The target is the large ribosomal subunit protein uL1 from Treponema pallidum. Its site is a mostly helical surface on which methionines, prolines and glycines form a nonpolar patch bordered by lysines and arginines.

The target sequence is: MKRGKKYRAAVARYDRAERFSLDRAVGLLKEVRYASFDETVEVHVSLRLKKNQTVRDTVVLPHRFRAEVRVLVFCKEDRVSEALAAGAAYAGGAEYLEKVKGGWFDFDVVVASPDMMKDVGRLGMVLGRRGLMPNPRTGTVSADLGAAVCELKKGRVEFRADKTGVVHLAVGKTTMDSAQIVENVDVFLSEMDRKKPVDVKAGFVRSISLSSSMGPGIWVVHKSEE

The starting design, a helical minibinder of 83 residues, is: REKRRIRERVEEIAEEYEDDYAAMAEYYTEDDDEEKNVERVEELIRESDDEEEGLTVLAIASFAFPEEIMDRLIDVEYERFFG

This is the structural model for those sequences.
Amino acid sequence: MKRGKKYRAAVARYDRAERFSLDRAVGLLKEVRYASFDETVEVHVSLRLKKNQTVRDTVVLPHRFRAEVRVLVFCKEDRVSEALAAGAAYAGGAEYLEKVKGGWFDFDVVVASPDMMKDVGRLGMVLGRRGLMPNPRTGTVSADLGAAVCELKKGRVEFRADKTGVVHLAVGKTTMDSAQIVENVDVFLSEMDRKKPVDVKAGFVRSISLSSSMGPGIWVVHKSEE
Amino acid sequence: REKRRIRERVEEIAEEYEDDYAAMAEYYTEDDDEEKNVERVEELIRESDDEEEGLTVLAIASFAFPEEIMDRLIDVEYERFFG
Repeated sequence: MKRGKKYRAAVARYDRAERFSLDRAVGLLKEVRYASFDETVEVHVSLRLKKNQTVRDTVVLPHRFRAEVRVLVFCKEDRVSEALAAGAAYAGGAEYLEKVKGGWFDFDVVVASPDMMKDVGRLGMVLGRRGLMPNPRTGTVSADLGAAVCELKKGRVEFRADKTGVVHLAVGKTTMDSAQIVENVDVFLSEMDRKKPVDVKAGFVRSISLSSSMGPGIWVVHKSEE
Repeated sequence: REKRRIRERVEEIAEEYEDDYAAMAEYYTEDDDEEKNVERVEELIRESDDEEEGLTVLAIASFAFPEEIMDRLIDVEYERFFG
């Protein structure tokens, strides 16, 4: 589909080559939006990565913009109270394994204690097809169920660089207060910088931009130009 | 013939879900005694309700065990449906 009149009018309102402070970029993004519905705001960070370098980690954003996650915990009976006290929507063993096998998916994310993983493994195709498989790397397989549930309730999200070295992350909705979006972006950038590979030298971040789902990209000023 | 079909299906599933299943395979090797690990996996296969569950266990195990042990595990799945 060709770009419509609304899109062309939006991009005429600012210099697309200009880089803006984060505060102004967020404000501009909200001014030029043309969709009548609430859009997701994404940040895009282009990284300078060598061929043997990867970026993959998690962050908890300070301002929530999605519904609170419903956590299903697979655990032994003696751990159920612990999981529920931490905020899990459901916790248990065999009964929940059977419900999931039967097509029940009234939850958003799964946490499993390590001693349940043999049983959870049998549901690997069911959970795998839906992207719900618990994994120690993402903290969804943990002996400390309370900590794992708390982190998921906070809205921990994964970020990673794609094949071209660009990280994409949703940081808010267009109807959020601009300051909340700015803080989410700031926290993300700080966390990414803290977690960069140790053998990265100058110029780790090449560029930063913001966009809404339907709107134009807006360039953001960053510290490092090397 | 039917064992070859099971092996082929296991390889397809393992390839499709490699990232998740490779991470899970460490839970199949928790004991220092490899024979105990293999016996536990054999039990998991026997406790499976259907072919899909059995194939899933085999696909995960393929990231933890060599072909000789995998042949043994495949025999367990074969016996559930064709023995």

Every structure here is predicted, and every outcome is inferred from those predictions rather than measured. Each mutant is made from the best binder so far, called the template, and compared with it.

The first mutant changes isoleucine 69 to serine in the binder's fourth helix, where the isoleucine has no stable contact with the target. The swap is predicted to be harmless, and the template stays. Serine makes no lasting contact either, which probably explains the indifference.

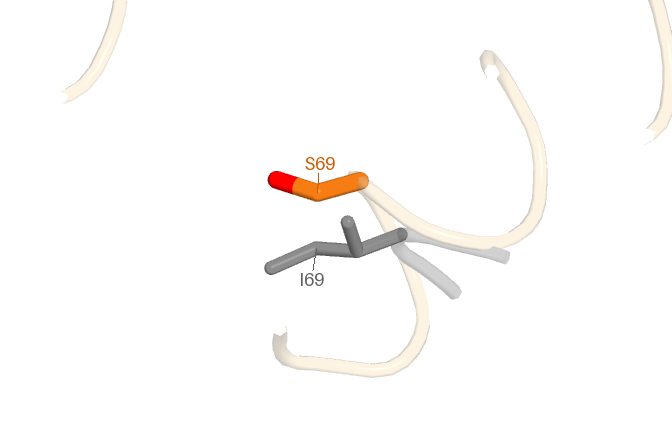
Isoleucine 69 to serine, with the old side chain gray and the new one orange; target residues, blue when present, are too distant to be drawn. These views use one predicted model apiece and draw its polar contacts as dashes; the text follows the consensus of the predictions, so the two can differ.

Tyrosine 27 to glutamate replaces a ring in the first helix that lies against the target's Pro114, Met117, Pro136 and Val141. This mutant ranks worse and is set aside. It cannot be placed on the target with confidence, plausibly because a charged group is a poor substitute for a ring among nonpolar neighbors.

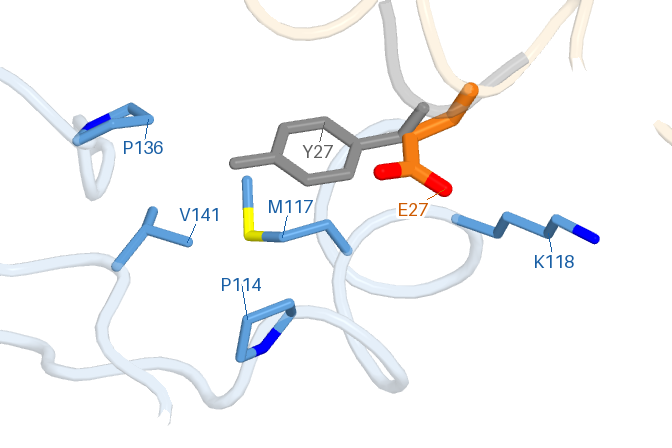
Tyrosine 27 to glutamate, with target Pro114, Met117, Lys118, Pro136 and Val141.

In the third helix, glutamate 53 to aspartate shortens a side chain that rests on the target's Lys101 and Arg122 and forms a salt bridge with the lysine. The predicted effect is negative, so glutamate stays. No reliable pose emerges; the shorter acid may reach these partners less well.

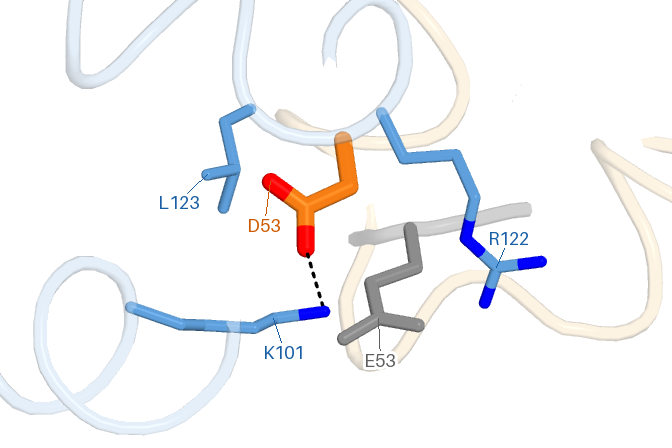
Glutamate 53 to aspartate, with target Lys101, Arg122 and Leu123.

Tyrosine 27 to phenylalanine removes the hydroxyl from the ring that meets the target's Pro114, Met117, Pro136 and Val141. The mutant ranks better and becomes the template. Phe27 keeps all of that packing, although a backbone hydrogen bond to target Lys118 is absent from this model. The patch seems to prefer a wholly nonpolar ring, perhaps because a hydroxyl is costly to withdraw from water.

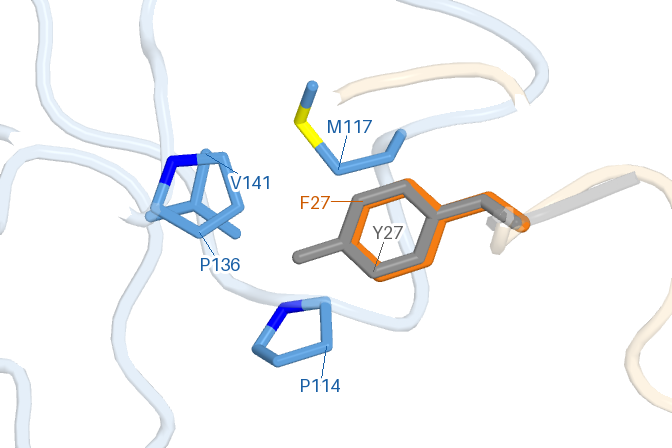
Tyrosine 27 to phenylalanine, with target Pro114, Met117, Pro136 and Val141.

Glutamate 53 to aspartate recurs on the new template, where the glutamate still touches target Lys101 and Arg122. The mutant ranks far lower and is dropped. Again there is no trustworthy pose, and the repeat suggests that negative charge alone is insufficient here.

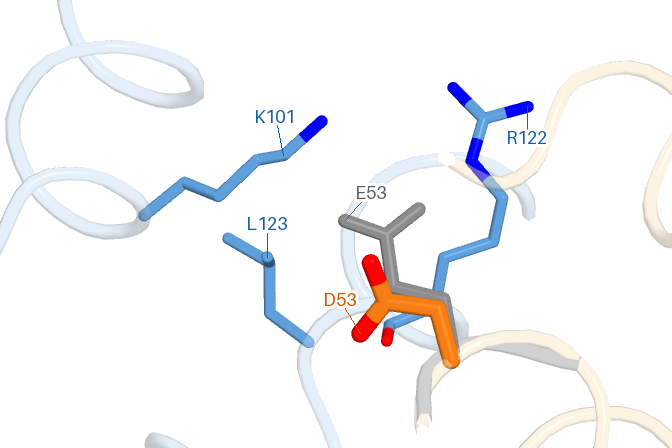
Glutamate 53 to aspartate, laid onto the earlier design's pose, with target Lys101, Arg122 and Leu123.

Glutamate 53 to isoleucine exchanges the salt-bridge partner of target Lys101 for a branched hydrocarbon. The result is expected to be a weaker binder and is not kept. Its placement is uncertain, but isoleucine cannot form an ion pair, and nonpolar bulk apparently fails to compensate.

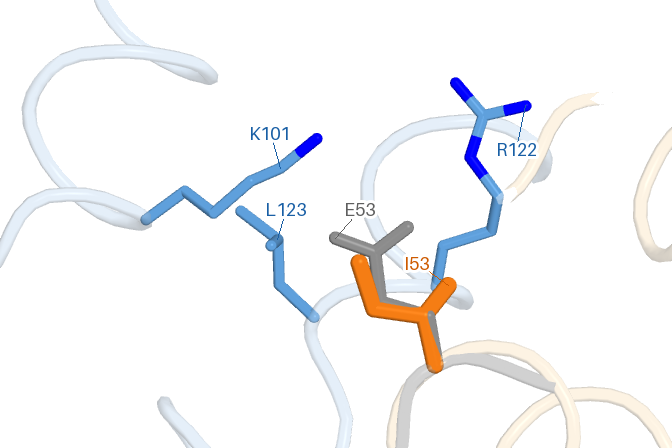
Glutamate 53 to isoleucine, laid onto the earlier design's pose, with target Lys101, Arg122 and Leu123.

In the second helix, leucine 44 to isoleucine reshapes a side chain that leans on target Lys118. The ranking is essentially unchanged, and leucine remains. Ile44 touches target Arg122 as well as Lys118, while binder Tyr17 gains contact with target Arg129 and binder Glu53 pairs with Arg122. These extra contacts bring no evident advantage.

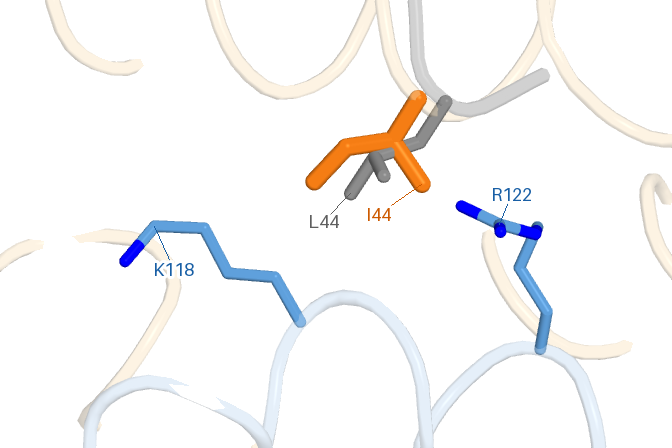
Leucine 44 to isoleucine, with target Lys118 and Arg122.

Tyrosine 21 to glutamine alters a first-helix residue that covers target Gly124 and hydrogen bonds to the backbone of Gly124 and Met125. The swap is predicted to be very harmful and is discarded. The mutant has no dependable pose. Glycine leaves the target's backbone exposed, and a flat ring probably covers it better than a flexible amide can.

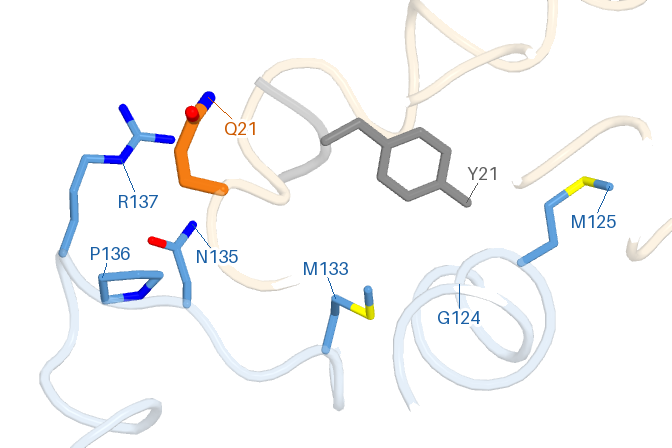
Tyrosine 21 to glutamine, laid onto the earlier design's pose, with target Gly124, Met125, Met133, Asn135, Pro136 and Arg137.

Glutamate 53 to arginine reverses the charge that faces target Lys101 and Arg122. This mutant ranks lower, leaving the template as it was. Its position on the target is unresolved, though repulsion among positive side chains is a reasonable explanation.

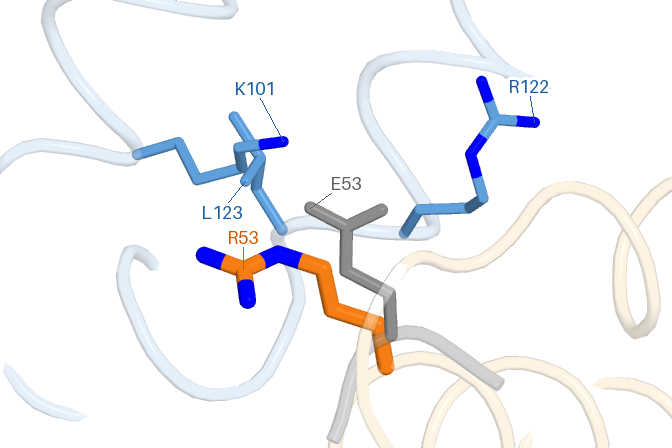
Glutamate 53 to arginine, with target Lys101, Arg122 and Leu123.

Tyrosine 17 to phenylalanine takes the hydroxyl from a first-helix ring lying on target Met125 and Gly128. The predicted effect is neutral, and tyrosine is retained. Phe17 keeps those contacts and adds target Arg129. Elsewhere, binder Arg40 meets target Lys118 and binder Glu53 pairs with target Arg122, while binder Asp20 loses a hydrogen bond to target Asn135. The hydroxyl appears to matter little.

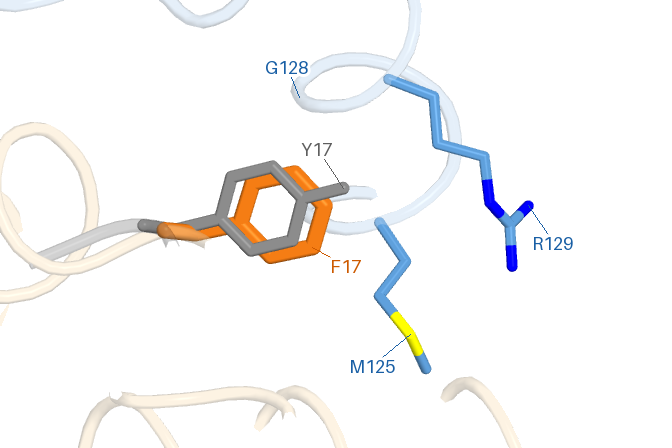
Tyrosine 17 to phenylalanine, with target Met125, Gly128 and Arg129.

Tyrosine 21 to phenylalanine makes the same change at the residue that hydrogen bonds to the backbone of target Gly124 and Met125. The mutant ranks higher and is carried forward. Phe21 gives up those bonds but still covers Gly124. Binder Tyr17 gains contact with target Arg129, and binder Glu53 and Thr56 gain interactions with target Arg122; binder Asp20 and Met24 lose contact with target Asn135 and Gly121, respectively. The ring seems to be what counts, and the hydroxyl's bonds may not have repaid the cost of shedding water.

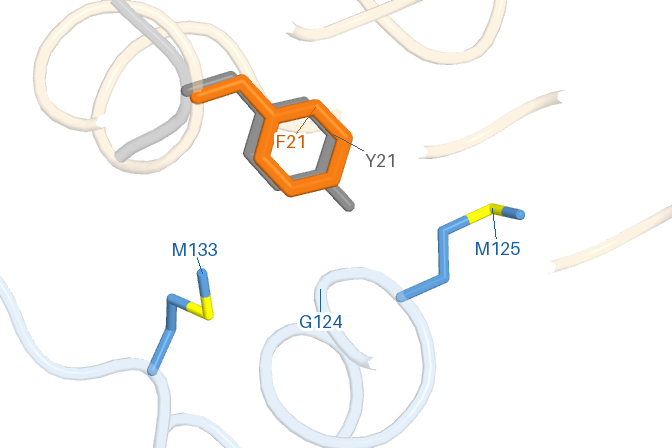
Tyrosine 21 to phenylalanine, with target Gly124, Met125 and Met133.

One helical turn along, methionine 24 to isoleucine changes the residue nestled against target Met117 and Met133. The swap is predicted to be helpful and joins the template. Ile24 touches the same methionines, so the contacts do not explain the gain. A less flexible side chain may lose less freedom on binding.

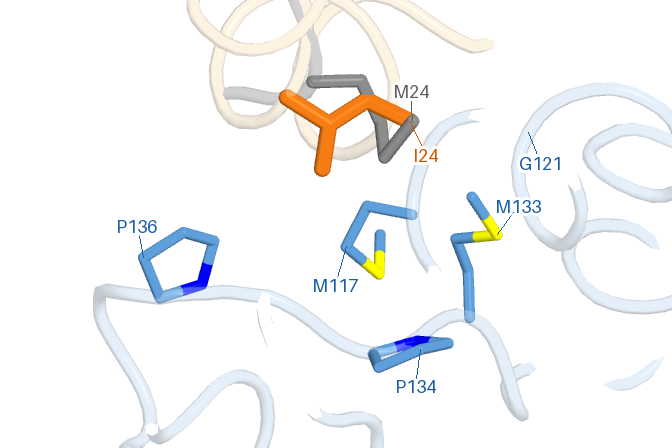
Methionine 24 to isoleucine, with target Met117, Gly121, Met133, Pro134 and Pro136.

Leucine 44 to glutamate puts an acid where the leucine touches target Lys118. The mutant ranks worse and is not adopted. Glu44 keeps that contact and forms a salt bridge with target Arg122, but it also approaches the negative Asp119. Target Lys118 loses its salt bridge with binder Glu30 and a backbone hydrogen bond with binder Phe27, and now lies near the positive binder Arg40. These disturbances probably outweigh the new ion pair.

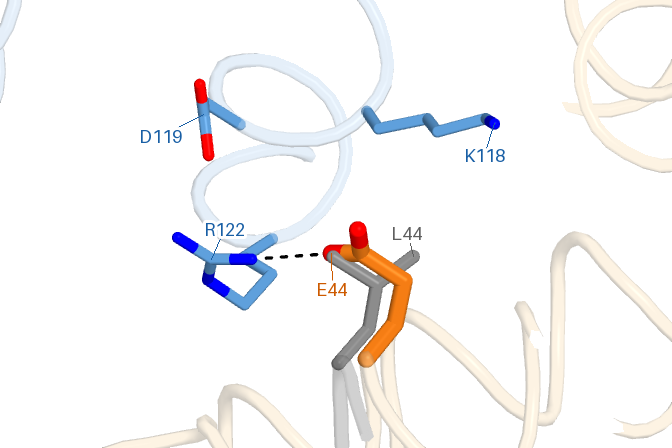
Leucine 44 to glutamate, with target Lys118, Asp119 and Arg122.

Serine 48 to aspartate adds a charge in a binder loop, where the serine only grazes target Arg122. The predicted effect is negative, and serine stays. Asp48 forms a salt bridge with Arg122, so the contacts leave the decline unexplained. Crowding between the binder's own acidic Glu47 and Asp49 is one possibility.

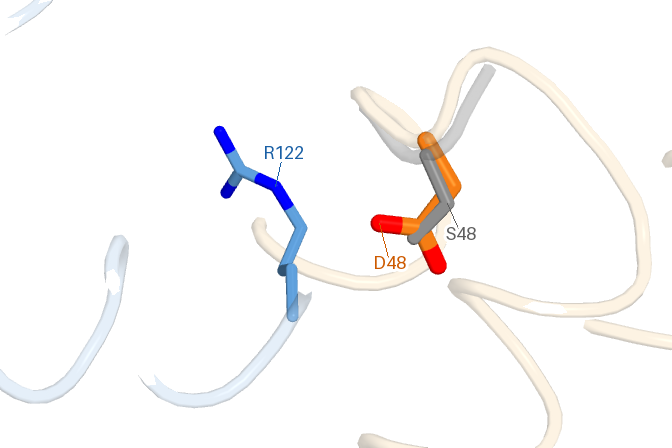
Serine 48 to aspartate, with target Arg122.

Arginine 4 to glutamate reverses a charge early in the first helix that has no persistent contact with the target. The mutant ranks about level with the template, which is kept. Glu4 likewise finds no steady partner, and a new salt bridge between binder Asp20 and the target's Arg56 makes no apparent difference.

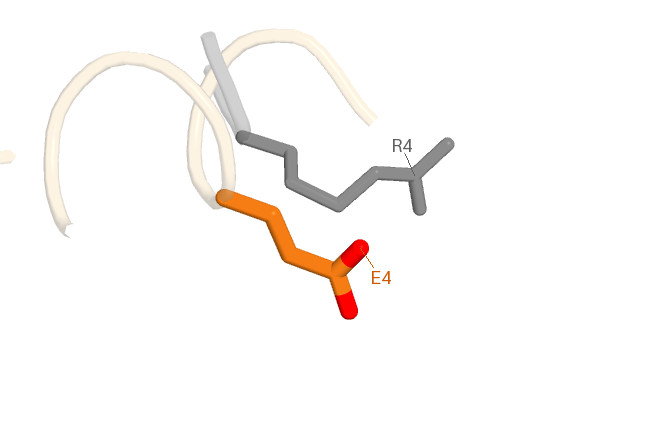
Arginine 4 to glutamate, with no target residue near enough to be drawn.

Threonine 56 to serine removes a methyl group from a residue in the binder's third helix that sits against target Arg122 and Gly124. This mutant is expected to be a stronger binder and becomes the template. Ser56 still touches Arg122 and, in place of the Gly124 contact, hydrogen bonds to the backbone of target Met125. Losing the methyl may let the hydroxyl turn toward that backbone.

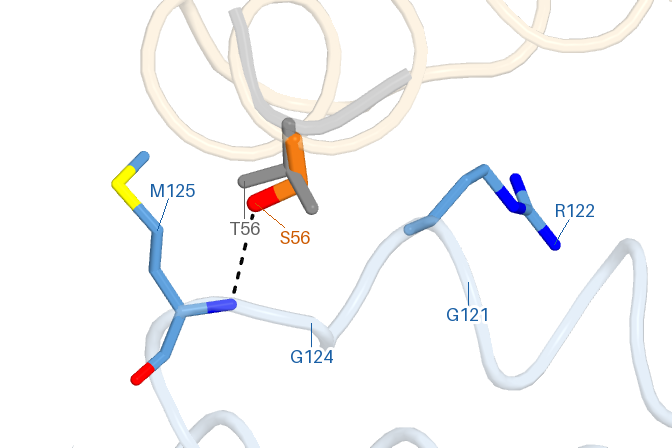
Threonine 56 to serine, with target Gly121, Arg122, Gly124 and Met125.

Glutamate 53 to arginine is made again on this template, where the acid still pairs with target Lys101 and rests on Arg122. It ranks far worse and is rejected. Arg53 makes no sustained contact with the target, consistent with a positive side chain being turned away from a positive surface.

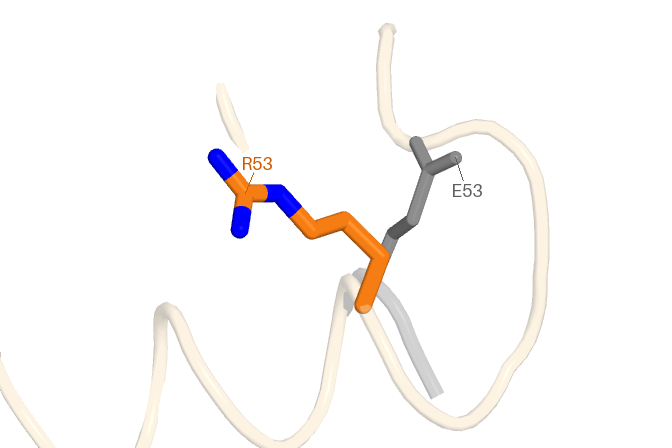
Glutamate 53 to arginine, with the old binder laid onto the new pose and no target residue near enough to be drawn.

Phenylalanine 21 to asparagine puts a small amide in place of the ring over target Gly124. The swap is predicted to be harmful, so phenylalanine stays. Asn21 has no stable contact with the target, which, together with the glutamine result, points to a need for a broad ring here.

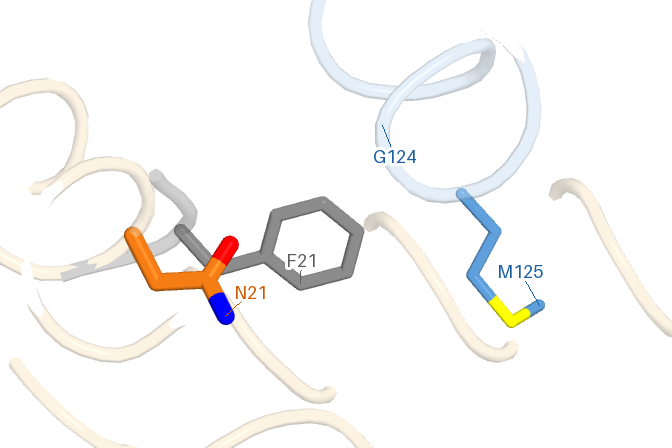
Phenylalanine 21 to asparagine, with target Gly124 and Met125.

The best design combines tyrosine 21 to phenylalanine, methionine 24 to isoleucine, tyrosine 27 to phenylalanine and threonine 56 to serine. It ranks far better than the start, and its interface is predicted with confidence.

Its sequence is: REKRRIRERVEEIAEEYEDDFAAIAEFYTEDDDEEKNVERVEELIRESDDEEEGLSVLAIASFAFPEEIMDRLIDVEYERFFG

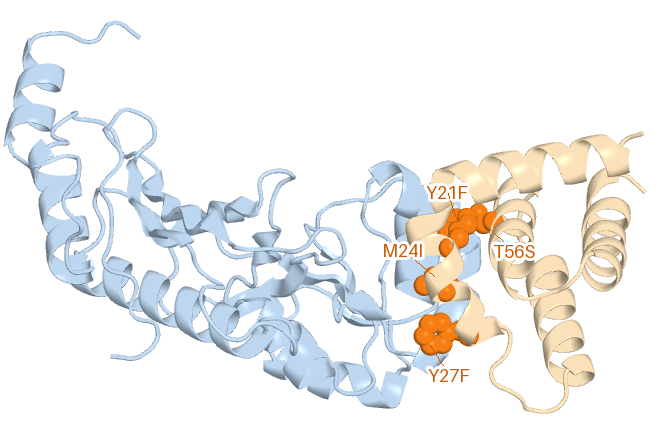
The whole final complex, with the target pale blue, the binder pale orange and the side chains that differ from the start as orange spheres.

Against this target, the predictions favor a binder whose first helix presents a nonpolar face: phenylalanine at 21 over target Gly124, isoleucine at 24 against target Met117, and phenylalanine at 27 among target Pro114, Met117, Pro136 and Val141. On the third helix, they favor serine at 56, within reach of the backbone of target Met125, and glutamate at 53, whose length and charge appear to suit target Lys101. Either tyrosine or phenylalanine serves at binder position 17, and either leucine or isoleucine at 44, while positions 4 and 69 tolerate the swaps tried.

The predictions disfavor amides at binder position 21, glutamate at 27, and aspartate, isoleucine or arginine at 53. They also disfavor added acids at 44 and 48, even though each forms a modelled salt bridge with target Arg122.